A surface crowded with lysine and arginine poses a problem of balance: its charges need partners, while the nonpolar side chains and exposed backbone between them need a close fit. The target here, an ASCH domain-containing protein from a Thermoprotei archaeon, presented such a surface to a helical minibinder. All structures and binding effects described below were computed, and none was measured.

Target sequence: MIAMTGSDLKIIRLGKVLCIKKKYLKLIFSGKKTTTIRRGIIKPKHRRVYLHSGGKIVGELEIKSVKYLTVKDLTERDARKDGFENKEELLDGLKKFYPDLNEDDYITILEFKLVK

Starting binder: NLLRLLRRMYRMIKRWDDSDKRRFRRYLRRARRLLRRLARRRGFSAQEVYDFMMMADFIEDKVNGGNFDNIEILEEMMLDLIEYARDIIRNNQ

Predicted complex (target, then binder):
């Protein structure tokens, strides 16, 4: 099935817990990763969220901004803020979570700051 | 169904008694199984399944701790899980 951009908006409410893969934690704690990028329209309910990884709460984040765009609108700066060297690496990473990712897909960039 | 089970679990949290702990864990295990079955049937993304399971893990960790200094946090997290489940079910019709 072919999904039309804009006709099948996939909205996800983000609650108290933000789940991030363990391999990205060092980048977050070092400040090299200040965003997370998810397919769909992610709507945070709270400014503060728990950082969850590997079955544990490992910290707390403050959501600083939320940006909605399409995959094709991603920039090299977006990739670097997400902890990747360049846009190609970011896209490769996204496709591991979303193998059928399309350039017209809506995505959300959540920018955060480590609080604890 | 999954949503009905999650709502029952929420009601258990709202009137929590420590004798509920084992039954709540049983319900949580069943909820995970139902989510996996539904994910196969509806084609939930790997990320959608992962996020549900991580939220469930957080809830389970709090329940295993057994000391609910702030039961309101658990109530809120159960509502978050219910809302999330509704979102991914709706998104994968």
């Amino acid at each position: 099935m072919i999904a039309m951009t804009g006709s099948d908006l996939k909205i996800i409410r983000l609650g108290k817990v933000l789940c991030i893969k363990k391999k990205y934690l060092k980048l977050i704690f070092s400040g090299k990763k200040t965003t997370t990028i998810r397919r769909g329209i992610i709507k945070p309910k709270h400014r503060r969220v728990y950082l969850h990884s590997g079955g544990k709460i490992v910290g707390e984040l403050e959501i600083k901004s939320v940006k909605y765009l399409t995959v094709k609108d991603l920039t090299e700066r977006d990739a670097r803020k997400d902890g990747f060297e360049n846009k190609e690496e970011l896209l490769d990473g996204l496709k591991k979570f979303y193998p059928d990712l399309n350039e017209d897909d809506y995505i959300t960039i959540l920018e955060f700051k480590l609080v604890k | 169904n999954l949503l009905r089970l999650l709502r029952r679990m929420y009601r258990m949290i709202k009137r929590w008694d420590d004798s509920d702990k084992r039954r709540f864990r049983r319900y949580l295990r069943r909820a995970r199984r139902l989510l996996r079955r539904l994910a196969r049937r509806r084609g939930f993304s790997a990320q959608e399944v992962y996020d549900f399971m991580m939220m469930a893990d957080f809830i389970e960790d709090k329940v295993n701790g057994g000391n609910f200094d702030n039961i309101e946090i658990l109530e809120e997290m159960m509502l978050d899980l219910i809302e999330y489940a509704r979102d991914i079910i709706r998104n994968n019709q």

The binder's helix 3 lay against target residues including Cys19, Arg38, His52 and Phe97, while helix 4 followed the stretch from Lys10 to Val17 and reached Lys45. Each variant was made from, and compared with, the best design so far, called the reference.

## D87F on helix 4

The D87F variant's predicted binding fell below that of the reference, still the starting design. The binder's Asp87 had rested on target Ile12 and hydrogen-bonded to the backbone of Arg13. Phenylalanine cannot make that bond, a plausible cause, although no reliable pose emerged to show its contacts.

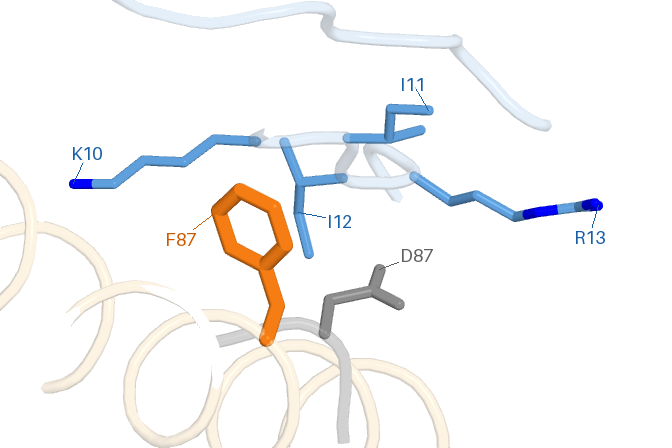
D87F near target Lys10, Ile11, Ile12 and Arg13, with the old side chain gray, the new one orange and target residues blue. Here and below, any dashes link polar atoms that lie close in one sampled model; the text follows the consensus of the predictions, so the two can differ.

## E76D on helix 4

On this prediction, E76D made binding essentially no different. The binder's Glu76 lay against target Lys16, and the shorter aspartate kept that contact while adding a salt bridge. Exposed ion pairs compete with water, which may explain the lack of benefit. Glutamate stayed.

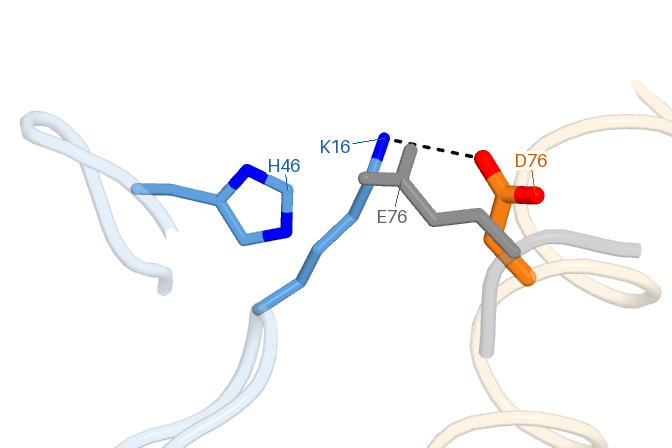
E76D beside target Lys16 and His46.

## D87Y on helix 4

D87Y in the binder greatly weakened predicted binding. Tyrosine offered a hydroxyl, but too far out, presumably, to replace aspartate's bond to the target's Arg13 backbone. Again the pose was uncertain. Both aromatic results suggested a preference for a small polar group here.

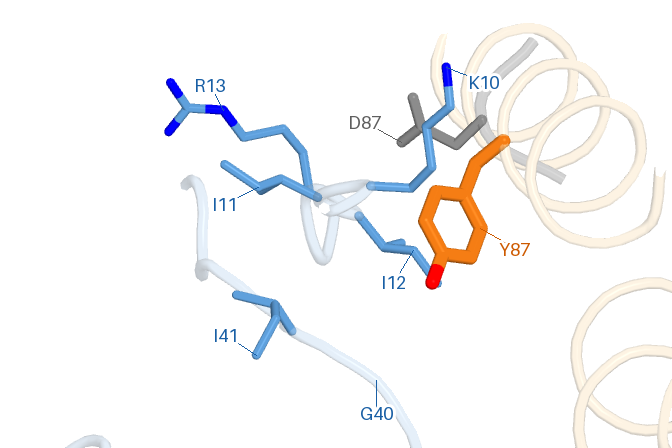
D87Y near target Lys10 to Arg13, Gly40 and Ile41.

## E83M/Y84F on helix 4

The binder bearing E83M/Y84F was predicted to engage the target about as tightly as the reference. Met83 lay against target Arg13 and Lys45, giving up glutamate's salt bridge to the latter, and Phe84 covered target Ile12 as tyrosine had. A backbone hydrogen bond also appeared between binder Ala46 and target Phe97. Gains and losses may have cancelled, and neither substitution was kept.

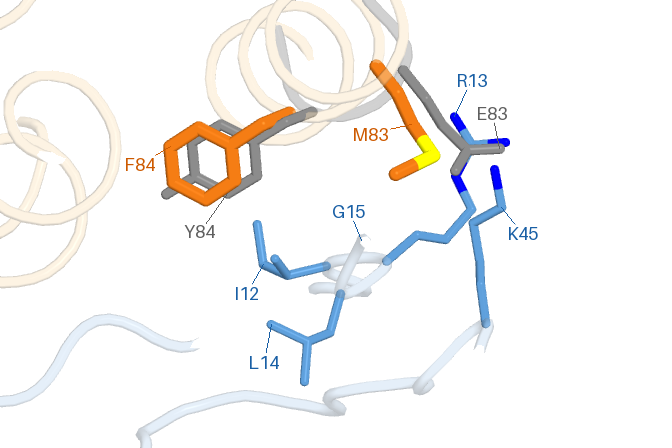
E83M/Y84F with target Ile12, Arg13, Leu14, Gly15 and Lys45.

## D51Q on helix 3

In this model, D51Q left the binder no better or worse at binding. Asp51 had formed a salt bridge with target Arg38. The longer, neutral glutamine instead touched target Cys19 and hydrogen-bonded to the backbone of Val17 and Cys19, apparently an even exchange. Aspartate remained.

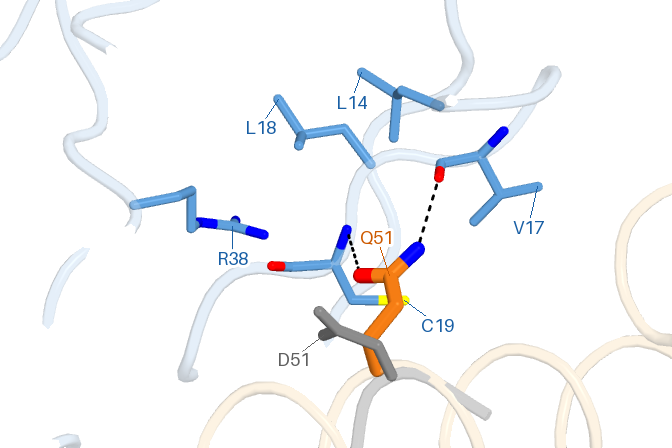
D51Q among target Leu14, Val17, Leu18, Cys19 and Arg38.

## Q47M on helix 3

The Q47M variant outperformed the reference in predicted binding. Gln47 had leaned on the target's Phe97 and Tyr98, and methionine kept both contacts while also reaching Arg38. A flexible, nonpolar chain probably suited the aromatic rings better than an amide did. Although binder Arg86 now approached the like charge of target Arg13, this variant became the reference.

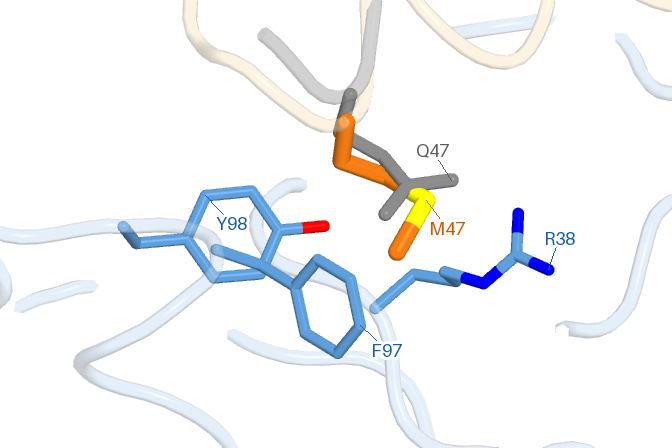
Q47M against target Arg38, Phe97 and Tyr98.

## E76F/R90Q/N91Q on helix 4

By this calculation, E76F/R90Q/N91Q made binding far weaker. In the reference, binder Glu76 touched target Lys16, Arg90 sat near the similarly charged Arg13, and Asn91 touched Lys10 and hydrogen-bonded to the Ile11 backbone. Removing an acid or lengthening the amide could have outweighed any relief of repulsion, but the variant had no dependable pose and no single substitution could be blamed.

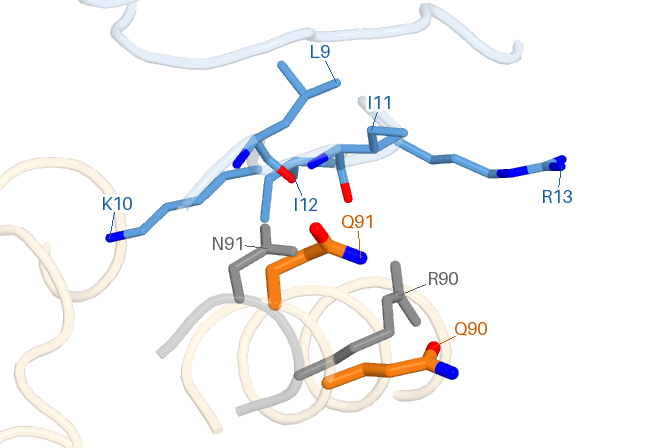
R90Q and N91Q beside target Leu9 to Arg13.

## E83Q/R90K on helix 4

E83Q/R90K in the binder left predicted binding much as it was. Gln83 still touched target Arg13 but lacked glutamate's salt bridges to Arg13 and Lys45. Meanwhile binder Lys90 made no lasting contact, and Arg86 no longer crowded target Arg13. Less repulsion may have offset less attraction. The reference stood.

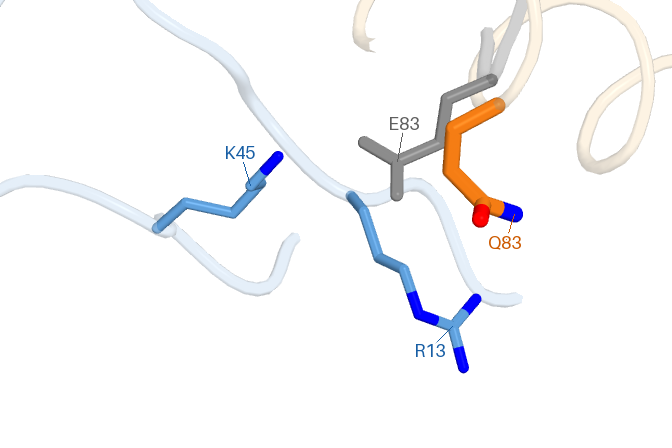
E83Q with target Arg13 and Lys45.

## Y50W on helix 3

The binder bearing Y50W was expected to engage the target more tightly than the reference. Its Tyr50 had packed against target Lys21 alone, whereas tryptophan extended over Cys19 and Ile20 as well. The broader ring probably buried more nonpolar surface, and it was carried forward.

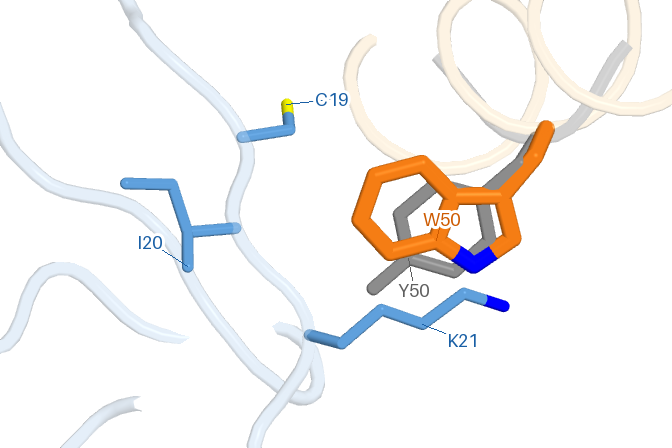
Y50W over target Cys19, Ile20 and Lys21.

## A46R/D57E/K62R on helix 3

In this model, A46R/D57E/K62R left the binder better at binding. Where Ala46 had only grazed target Phe97, Arg46 packed against it, shared a backbone-to-backbone hydrogen bond with it and also bonded to the Lys96 backbone. Binder Glu57 settled on target Gly55, which aspartate had scarcely reached. Position 62 made no persistent contact before or after. Longer reach seemed useful, but the credit could not be divided, and all three entered the reference.

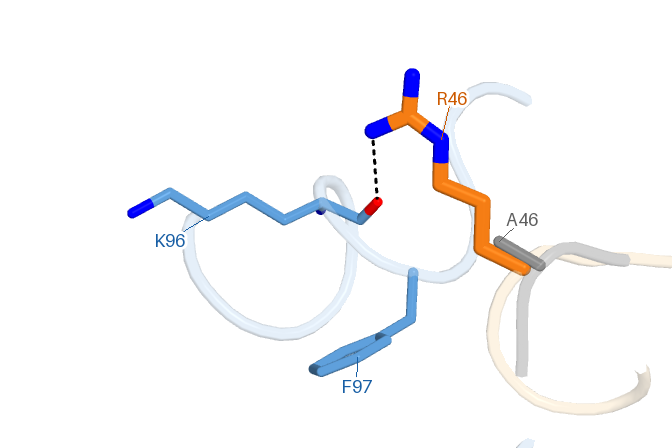
A46R beside target Lys96 and Phe97.

## E76D on the current reference

The E76D variant's predicted binding paralleled that of the reference. As before, aspartate stayed against target Lys16 and added a salt bridge. The changes on helix 3 had apparently not altered this position's tolerance of either acid, and Glu76 was retained.

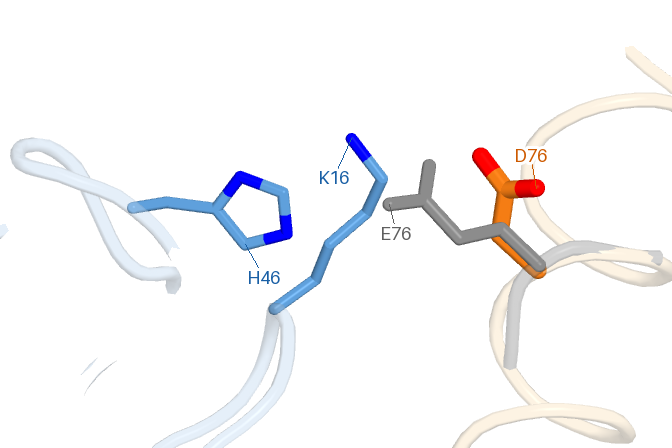
E76D with target Lys16 and His46.

## I73L on helix 4

On this prediction, I73L made binding stronger. The binder's Ile73 had just brushed the target's Tyr50, while leucine packed against both that ring and target Lys16. Since the two residues are isomers, the gain probably came from shape, with leucine branching farther from the backbone and favoring a helix. Leu73 was adopted.

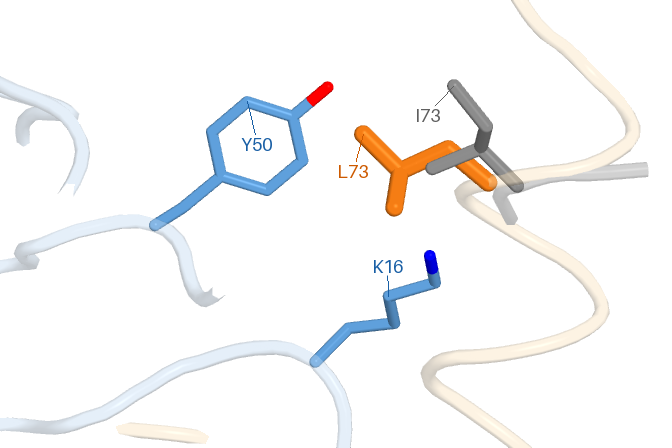
I73L against target Lys16 and Tyr50.

## M47I on helix 3

M47I in the binder sharply weakened predicted binding. Isoleucine still touched target Phe97 and Tyr98 but, like the original glutamine, missed Arg38. The backbone-to-backbone bond between binder Arg46 and target Phe97 also disappeared. Nonpolar character was evidently insufficient: a shorter chain branching near the backbone may have disturbed the local fit. Met47 stayed.

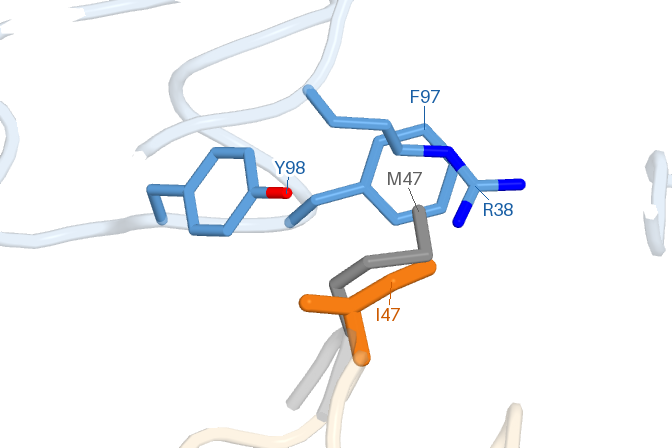
M47I with target Arg38, Phe97 and Tyr98.

## M54S/M77V on helices 3 and 4

The binder bearing M54S/M77V engaged the target more tightly than the reference in the prediction. Both side chains gave up contact: Ser54 kept target Cys19 but lost His52, and Val77 only skimmed Val17, on which methionine had rested. Elsewhere, binder Arg46 reached target Pro99, Glu57 reached Gly54, and Asp61 formed a salt bridge with Lys56. Reduced bulk may have let the helices seat better. The substitutions, never separated, were carried forward together.

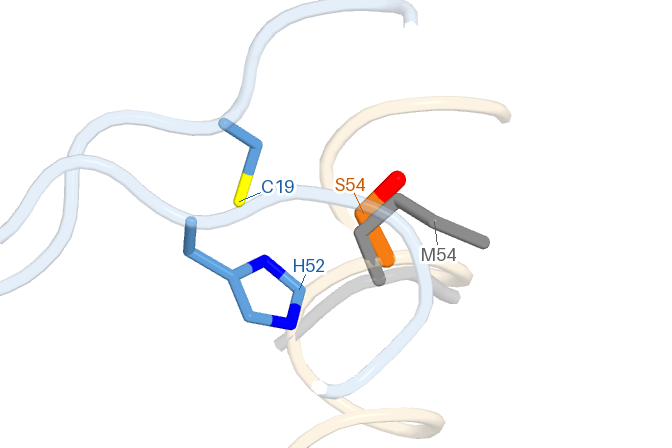
M54S beside target Cys19 and His52.

## Y27L on helix 2

In this model, Y27L appeared neither to help nor to hinder binding. Neither tyrosine nor leucine made sustained contact with the target, consistent with a position outside the interface. The substitution was not kept.

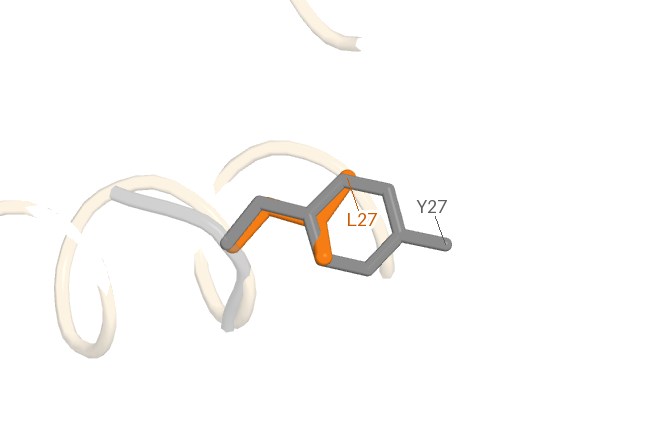
Y27L, with no target residue near enough to draw.

## N64R on helix 3

The N64R variant roughly matched the reference in predicted binding. Arginine, like asparagine, found no regular partner on the target. Binder Arg46 lost its contact with target Pro99 at no evident cost, and the reference was unchanged.

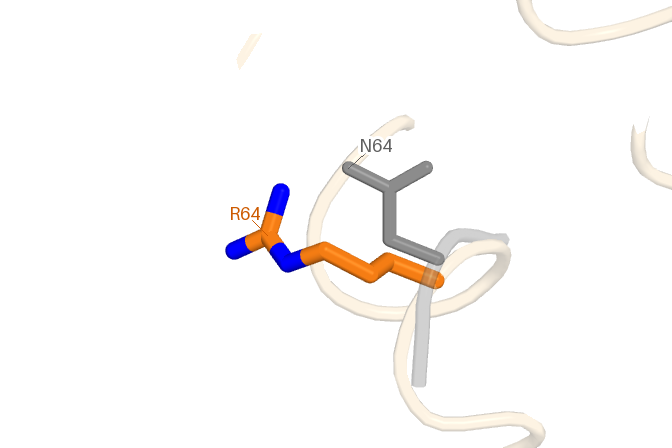
N64R, with no target residue within drawing range.

## M55Y/E76D on helices 3 and 4

By this calculation, M55Y/E76D made little difference to binding. Binder Met55 had grazed target Val17 and Cys19, and tyrosine added only equally faint contacts with Leu14 and Gly15. Asp76 again formed a salt bridge with target Lys16, but lacked the hydrogen bond that Glu76 now made to His46. Neither was adopted.

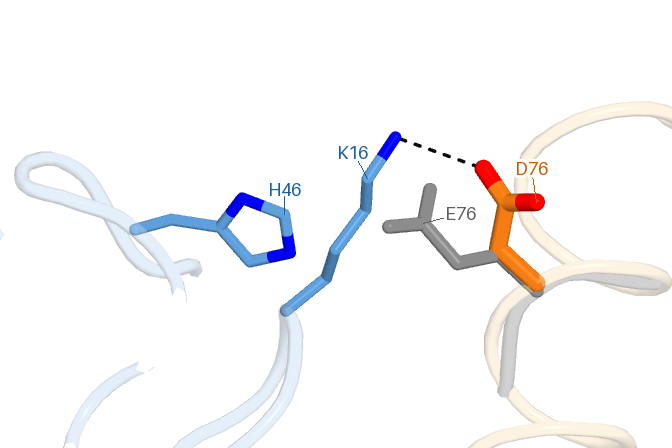
E76D next to target Lys16 and His46.

## S45T/E76Y/E83R in a loop and helix 4

S45T/E76Y/E83R in the binder weakened predicted binding by a wide margin. Thr45 preserved serine's contact with target Tyr98, and Tyr76 kept Lys16 but lost the bond to His46. Arg83 replaced salt bridges to target Arg13 and Lys45 with like-charge encounters. Binder Asp80 also lost its bridge to Lys45, and Leu73 its contact with Lys16, although Ser54 gained a backbone hydrogen bond to target His52. Charge reversal was a likely cause, but was never tested alone.

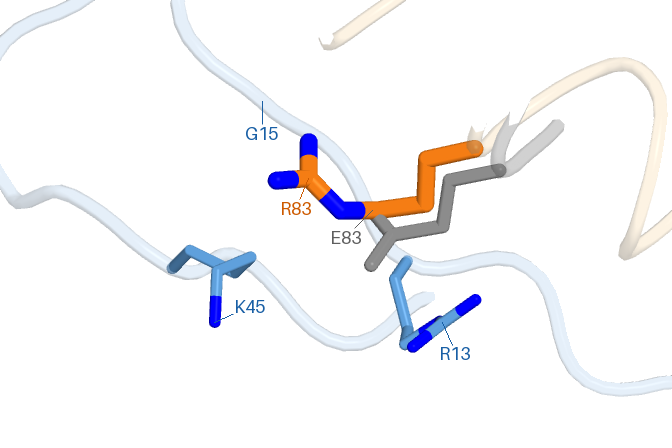
E83R near target Arg13, Gly15 and Lys45.

## R15N in a loop

The binder bearing R15N was predicted to engage the target about as tightly as the reference. Neither residue held a contact with the target, so removing this positive charge probably had little local repulsion to relieve. The binder kept Arg15.

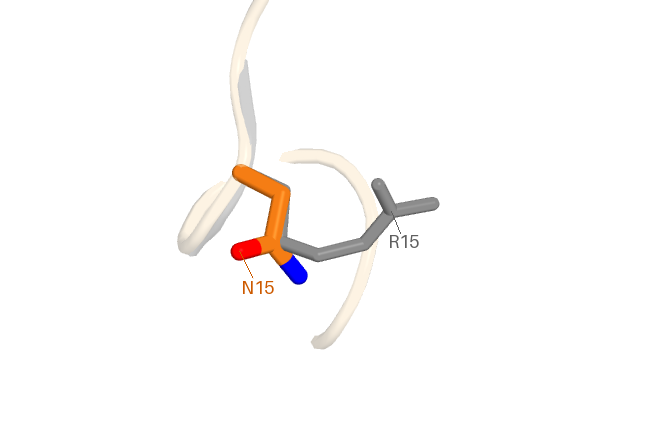
R15N, with no target residue close enough to show.

## What the predictions favored

The best design combined A46R/Q47M/Y50W/M54S/D57E/K62R/I73L/M77V. Its predicted binding was far better than that of the starting design, and its interface was modelled with confidence.

Final binder: NLLRLLRRMYRMIKRWDDSDKRRFRRYLRRARRLLRRLARRRGFSRMEVWDFMSMAEFIEDRVNGGNFDNIELLEEVMLDLIEYARDIIRNNQ

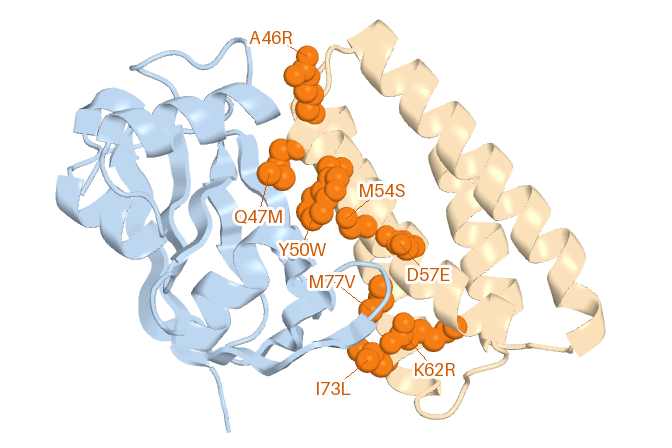
The final complex, with the target pale blue, the binder pale orange and side chains that differ from the start as orange spheres.

On helix 3, the predictions favored an unbranched, nonpolar methionine at 47 against target Arg38, Phe97 and Tyr98, and a broad tryptophan at 50 over Cys19 to Lys21. Binder Phe58 covered target His52 and Ile57, while Asp51 and Asp61 paired with Arg38 and Lys56. Longer polar residues at 46, 57 and 62 were favored as a group, with Arg62 bonding to the target's Gly55 backbone in the final model. Smaller residues at 54 and 77 were likewise favored as a pair.

Helix 4 was best served by leucine at 73 and a row of acids at 76, 80, 83 and 87 facing target Lys16, Lys45 and Arg13. Binder Tyr84 covered target Ile12, and Asp80, Asp87, Arg90 and Asn91 bonded to the target's backbone. Individual salt bridges at 51 and 83 appeared negotiable, and either acid served at 76. The clearest things to avoid were aromatic rings at 87 and isoleucine at 47. Aromatics at 76, arginine at 83 and glutamines at 90 and 91 were also suspect, although they appeared only in combinations.